Student: The target is a response regulator transcription factor from Dactylosporangium: MNILTLPQRSASDLDHVTVLLVADGGRLMDLTRYLPQDWTVLRRTTPEPLVRDPDIVVLDDPGPRAVTAACLRHPASAIVVVLSPYSDHQEVVDVLEAGADACVRSNTTAVVAAHVEACRRRQAA

The starting binder is a nanobody, numbered sequentially rather than by an antibody scheme: EVQLVESGGRLVRTGGSLRLSCAASGRTVSTWIMGWFRQAPGKEREVVAAINAGGSARWHADFVKGRFTISRDNAKNTVYLQMNSLKPEDTAVYYCAALDVRLPRGQAPDYWGQGTQVTVSS

The two are predicted to dock like this:
């Protein structure tokens, strides 16, 4: 957009939600199938390099240190952490204290996608 | 009013050491995620190190792993970057940044310092 105008605008006026998926493995590789078709999912093995900040960053099984870094690297993004359903409670606390906006313990991509959509609704509110 | 002020940047020789400080004023930093960024001439700003509010999660970029250490002293409202085994590639302006997790997310960290120059000569 070459013309600067201002405005206060809703996410639907901007029309496009970008999700950055940071994962080493293929556990969540079908995430796109469970999200609205007009959303874009970018897949990386690291959170670098920075592009335009995505709306949501999904971190697949990160350590708390990586969560803290992601918060600073992607300050406009909601940070969603996905852990194994077998993670203990301390792992959940650690990633939330590291700065995550949400933590999902699940191997089920549809469940992860539902949480991502819920996070977007809160972010857009 | 919150201000972040970096200090400690200077000229050092390759292999040398330097400690940067980032002092916060106006509010207690104990609930903030803090980090150090750097920007070399002609390059994009990049995150170097990050530390969560409690200090339990400390992250360092791979290009400084083993050489730089982030720490914080919440009693002094200060974050540090200990820089060892410096290389010419570490030459950059170093910025302190803070994210208050209690505030709505914006386009950038909530607070930035003005930067301190580190120059590493061969």

How does it sit?

Tutor: Mostly against target helices and nearby loops. The binder's I33, F37 and L99 gather around the target's C71 and L72. CDR2 lies along the helix from P64 to R73 and reaches A98, while CDR3 meets P75, A76, G99 and D101. All structures and binding effects here are computed, not measured.

Student: What does the mutation R105->M do?

Tutor: In CDR3, R105 rests on the target's P75 and A76, hydrogen-bonds to its G99 backbone and forms a salt bridge with its D101. Methionine is expected to hurt badly. No reliable pose emerges, plausibly because a neutral side chain replaces neither polar interaction. The parent, our best design so far, stays unchanged unless a mutation helps.

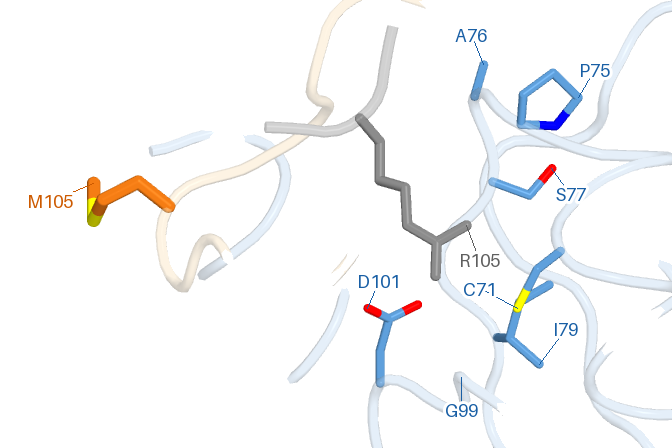
R105->M overlaid on the parent's pose, with the old side chain gray, the new one orange and target residues, including P75, G99 and D101, blue. In every panel, a dashed line is a polar contact in that particular model; only those that persist from model to model count as bonds in the text.

Student: And A50->Y in CDR2?

Tutor: A50 sits against the target's T68. Tyrosine is expected to hurt greatly. The binder's placement becomes uncertain, suggesting there is no room for a ring.

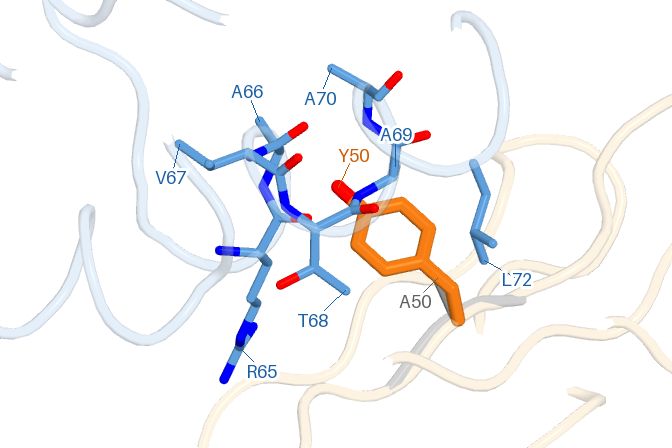
A50->Y overlaid on the parent's pose near target T68, A69 and L72.

Student: What about R58->I?

Tutor: This CDR2 arginine makes a backbone hydrogen bond to the target's R65. The mutation is expected to help, and it enters the parent. Isoleucine only grazes R65, so the benefit may come from removing a positive charge near another.

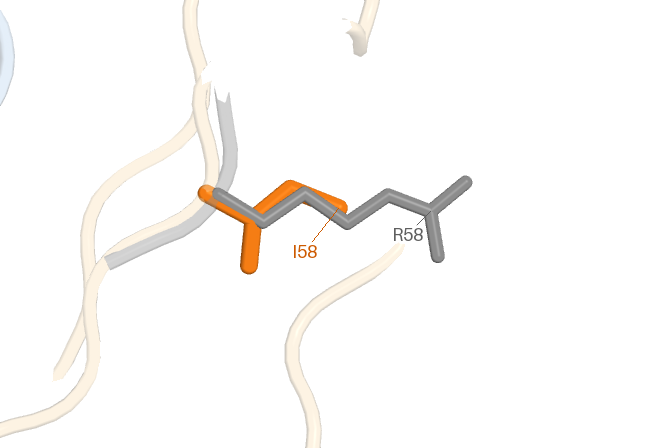
R58->I, with no target residue close enough to draw.

Student: How does P104->S fare?

Tutor: P104, in CDR3, has no lasting contact with the target. Serine is expected to hurt severely, and it leaves no dependable pose. Contacts don't explain this; perhaps proline's rigid ring shapes the loop that presents R105.

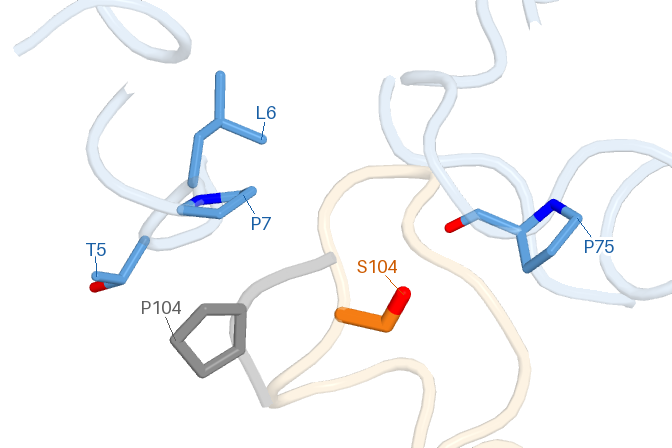
P104->S overlaid on the parent's pose near target T5, L6, P7 and P75.

Student: And I33->V in CDR1?

Tutor: I33 touches the target's C71 and L72. Shortening it is expected to hurt. Valine keeps L72 but loses C71, and a new contact between binder V101 and target G99 apparently cannot make up for that hydrophobic packing.

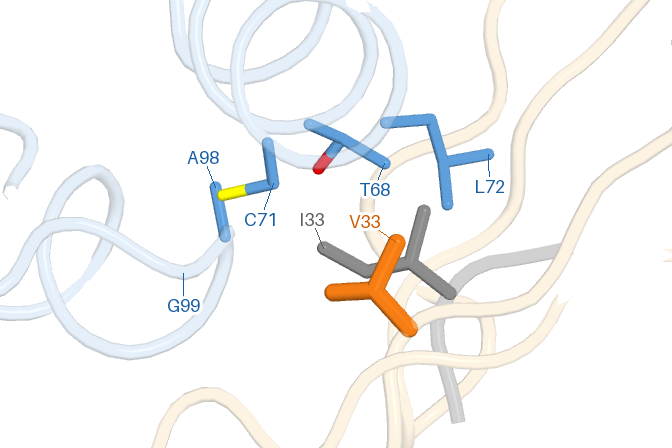
I33->V beside target T68, C71 and L72.

Student: What happens with A57->D?

Tutor: A57, in CDR2, lies against the target's P64. Aspartate is expected to hurt a great deal. No convincing complex is predicted, possibly because a charge is pressed onto a nonpolar ring.

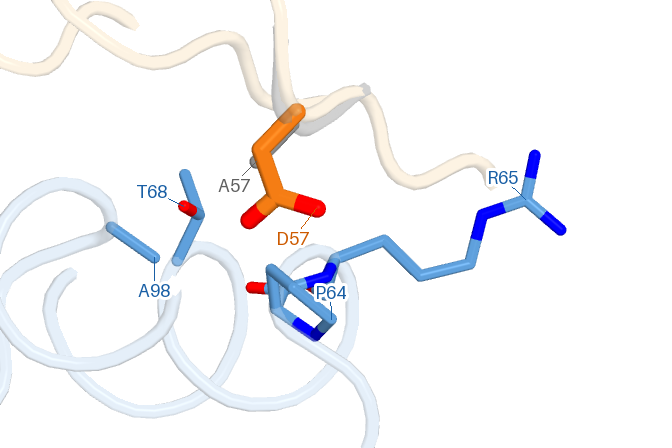
A57->D overlaid on the parent's pose near target P64, R65 and A98.

Student: And G35->M?

Tutor: G35, in CDR1, just brushes the target's L72. This mutation is expected to hurt badly. The pose becomes unreliable; a long side chain probably crowds the space L72 occupies.

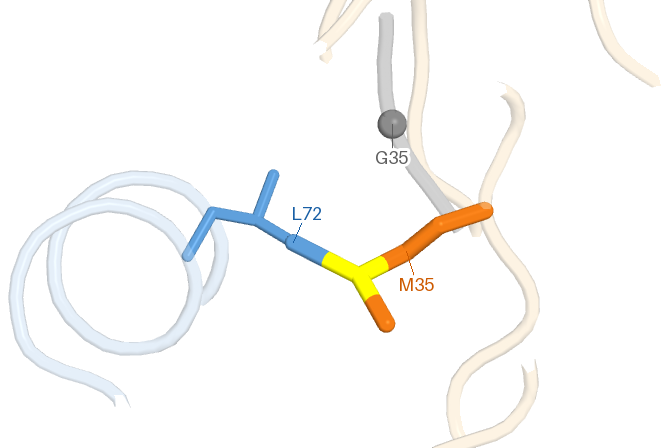
G35->M beside target L72.

Student: What about P104->A?

Tutor: The parent's proline, as before, has no stable target partner. Alanine is expected to hurt severely, with the pose again in doubt. Since both polar and nonpolar replacements suffer, proline's backbone constraint is likely what matters.

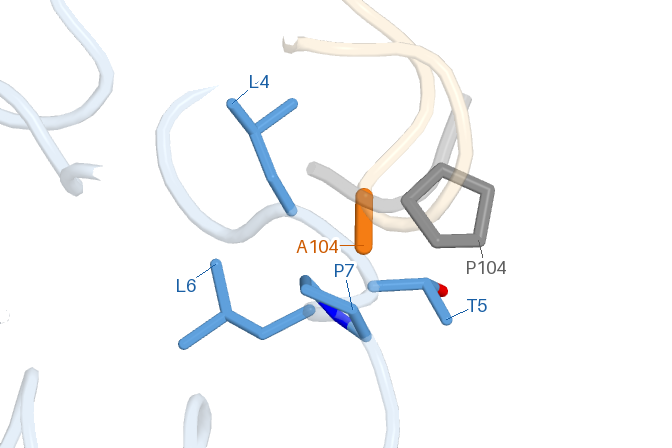
P104->A overlaid on the parent's pose near target L4, T5, L6 and P7.

Student: How about N52->I in CDR2?

Tutor: In this parent, N52 touches the target's T68 and A98 and hydrogen-bonds to its E97 backbone. Isoleucine is expected to hurt greatly. The binder finds no trustworthy position, perhaps because this branched side chain cannot donate that bond.

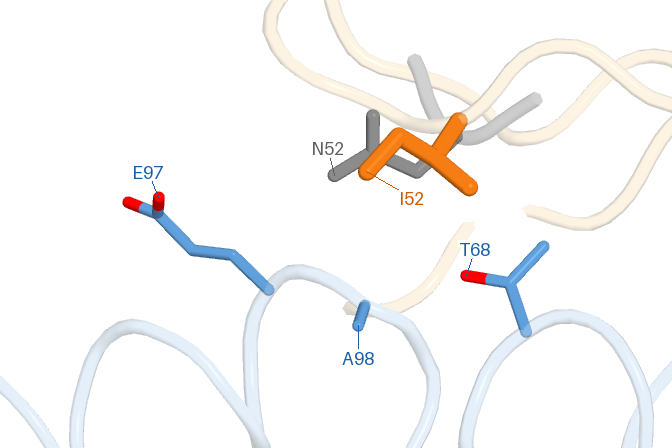
N52->I beside target T68, E97 and A98.

Student: And N52->L?

Tutor: It replaces the same asparagine, next to target T68, E97 and A98. Leucine is also expected to hurt greatly, and the pose is unresolved. It is closer to asparagine in shape, which points to the missing amide as the shared problem.

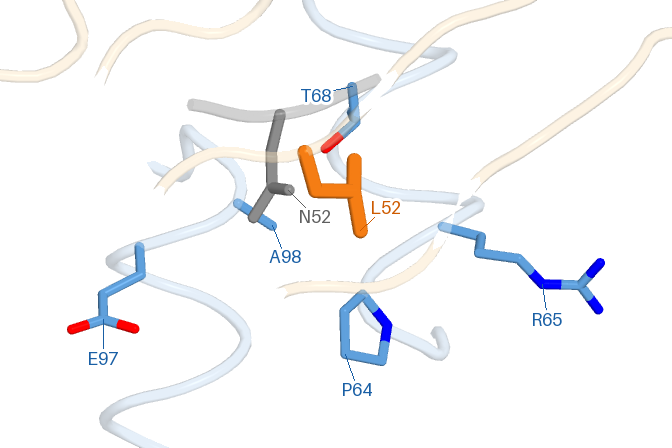
N52->L beside target P64, T68, E97 and A98.

Student: What does W59->E do?

Tutor: W59, in CDR2, spans the target's R65, A69 and R73. The swap is expected to hurt. Glutamate keeps the first two and forms a salt bridge with R65, but loses R73. The pose shifts, and binder R105 gains packing against target A78 and D101. A broad ring seems to suit this helix better than a charge pair.

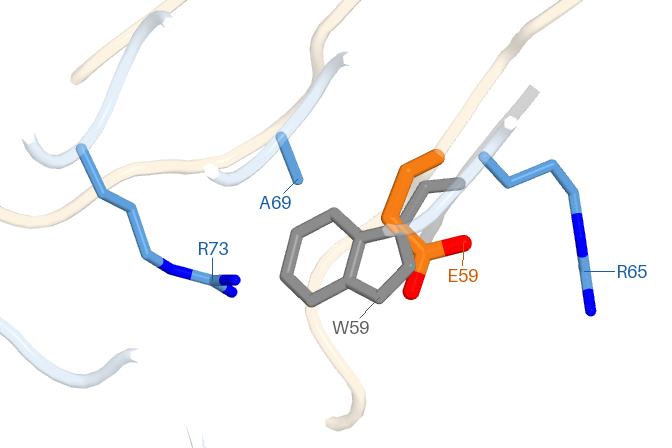
W59->E beside target R65, A69 and R73.

Student: What about R105->M on the present parent?

Tutor: Here R105 contacts the target's P75 and A76 and pairs with its D101. As in the first round, methionine is expected to hurt badly and gives no credible pose. This parent lacks the bond to target G99, so the lost salt bridge is a likely common cause.

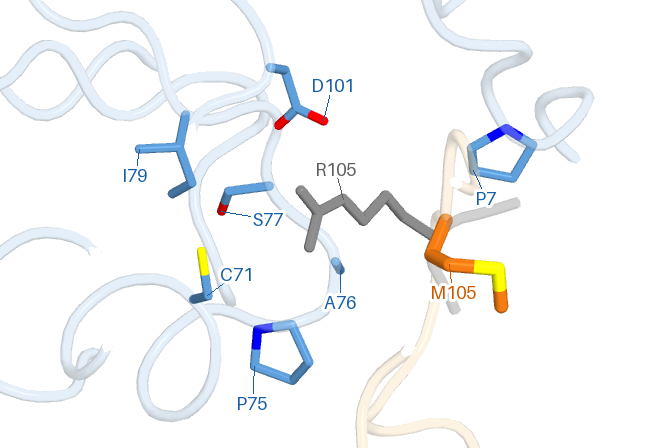
R105->M overlaid on the parent's pose near target P75, A76 and D101.

Student: And I58->V?

Tutor: I58 only skims the target's R65. Valine is expected to make little difference, so isoleucine stays. Valine skims R65 too, suggesting the extra carbon contributes little.

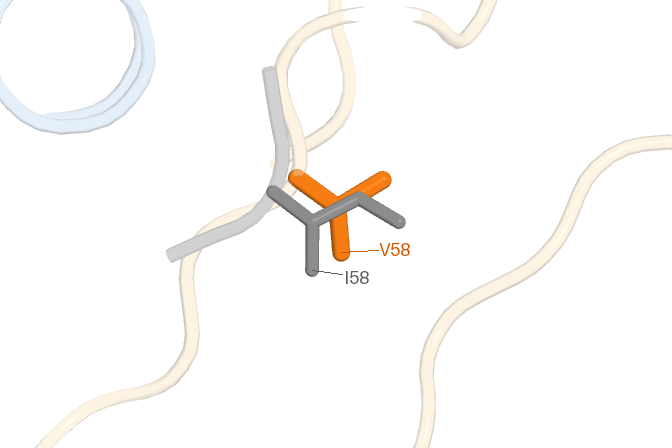
I58->V, with no target residue near enough to show.

Student: How does A50->S fare?

Tutor: Alanine's methyl group meets the target's T68. Adding a hydroxyl is expected to hurt severely. Serine still touches T68 and hydrogen-bonds to it and to the target's A69 backbone, while binder V101 reaches target G99. However, binder N52 loses its bond to target E97. With tyrosine's result, this suggests that even a little extra bulk unseats CDR2, despite the new hydrogen bonds.

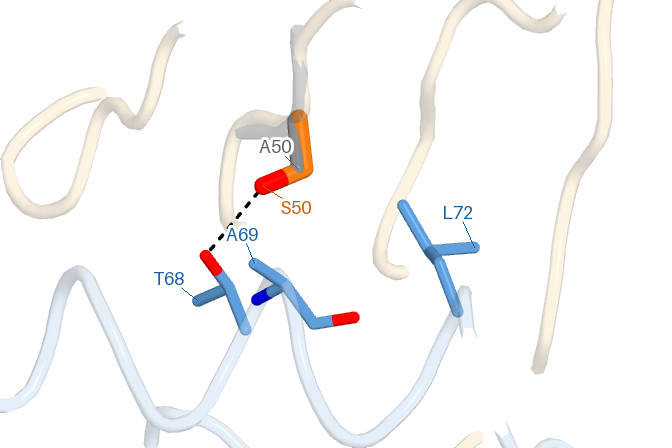
A50->S beside target T68, A69 and L72.

Student: What about P109->N in CDR3?

Tutor: P109 leans on the target's P75. Asparagine is expected to help, and the parent now carries it along with I58. N109 has no persistent target contact, but binder L99 now meets P75, and binder R105 adds packing against target A78 and D101. Releasing this proline may let the loop settle more snugly.

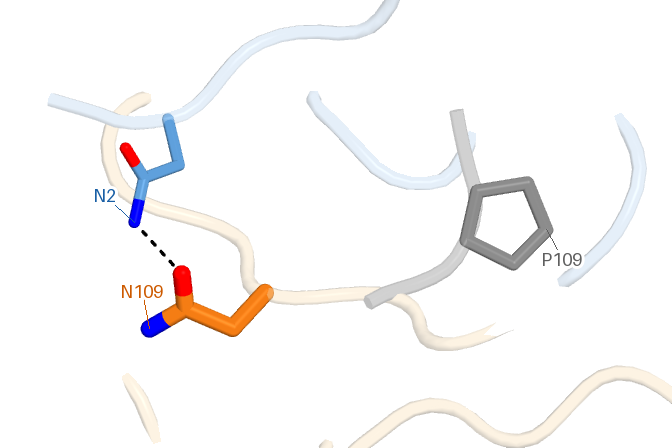
P109->N near target N2, with the old binder overlaid on the new pose.

Student: And D110->H?

Tutor: D110, in CDR3, touches the target's P75. Histidine is expected to leave binding about the same, so the parent stands. It keeps P75; binder R105 gains contact with target A76, while binder G106 loses its backbone hydrogen bond to that residue. These changes may cancel.

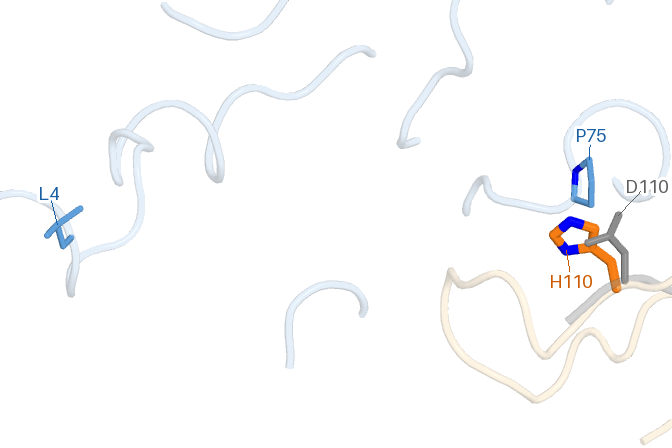
D110->H beside target L4 and P75.

Student: What about D110->L?

Tutor: Again we start with aspartate against the target's P75. Leucine is expected to help and is carried forward. It touches the same proline, so contacts alone don't explain the gain. An aliphatic side chain probably suits that nonpolar ring better than aspartate or the polar histidine.

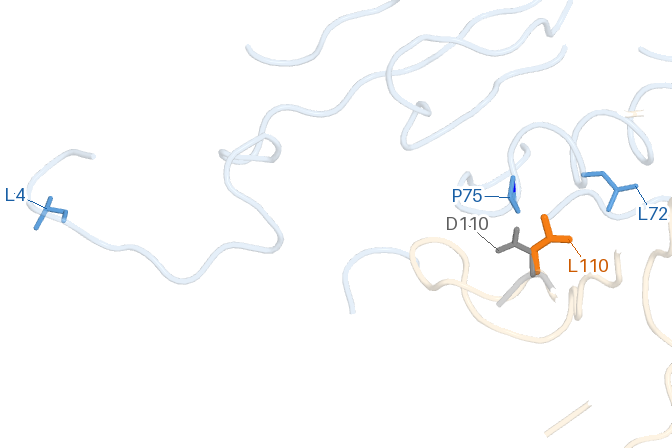
D110->L beside target L4, L72 and P75.

Student: Which design is best overall?

Tutor: The one with R58->I, P109->N and D110->L, which has a confidently modelled interface and is predicted to bind far better than the start: EVQLVESGGRLVRTGGSLRLSCAASGRTVSTWIMGWFRQAPGKEREVVAAINAGGSAIWHADFVKGRFTISRDNAKNTVYLQMNSLKPEDTAVYYCAALDVRLPRGQANLYWGQGTQVTVSS

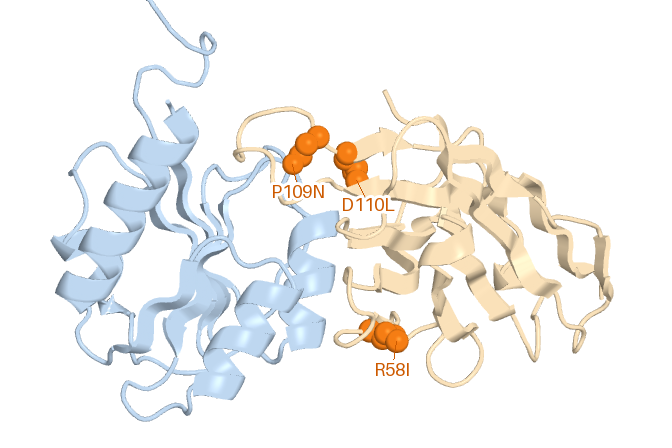
The whole final complex, with the target pale blue, the binder pale orange and side chains that differ from the start as orange spheres.

Student: So what does this target want from a binder?

Tutor: The predictions favor nonpolar cover for the target's C71, L72 and P75, supplied by binder I33, F37, L99 and L110, with the broad ring of W59 along the helix. They also favor two polar anchors: the binder's N52 amide on the target's E97 backbone, and its positive R105 at target D101. Binder G106 adds a backbone bond to target A76.

Within the binder, they favor small residues at G35, A50 and A57, isoleucine or valine at 58, proline at 104, and asparagine over proline at 109. They argue against adding bulk or charge at the small positions, shortening I33, trading W59 for glutamate, or making either polar anchor hydrophobic.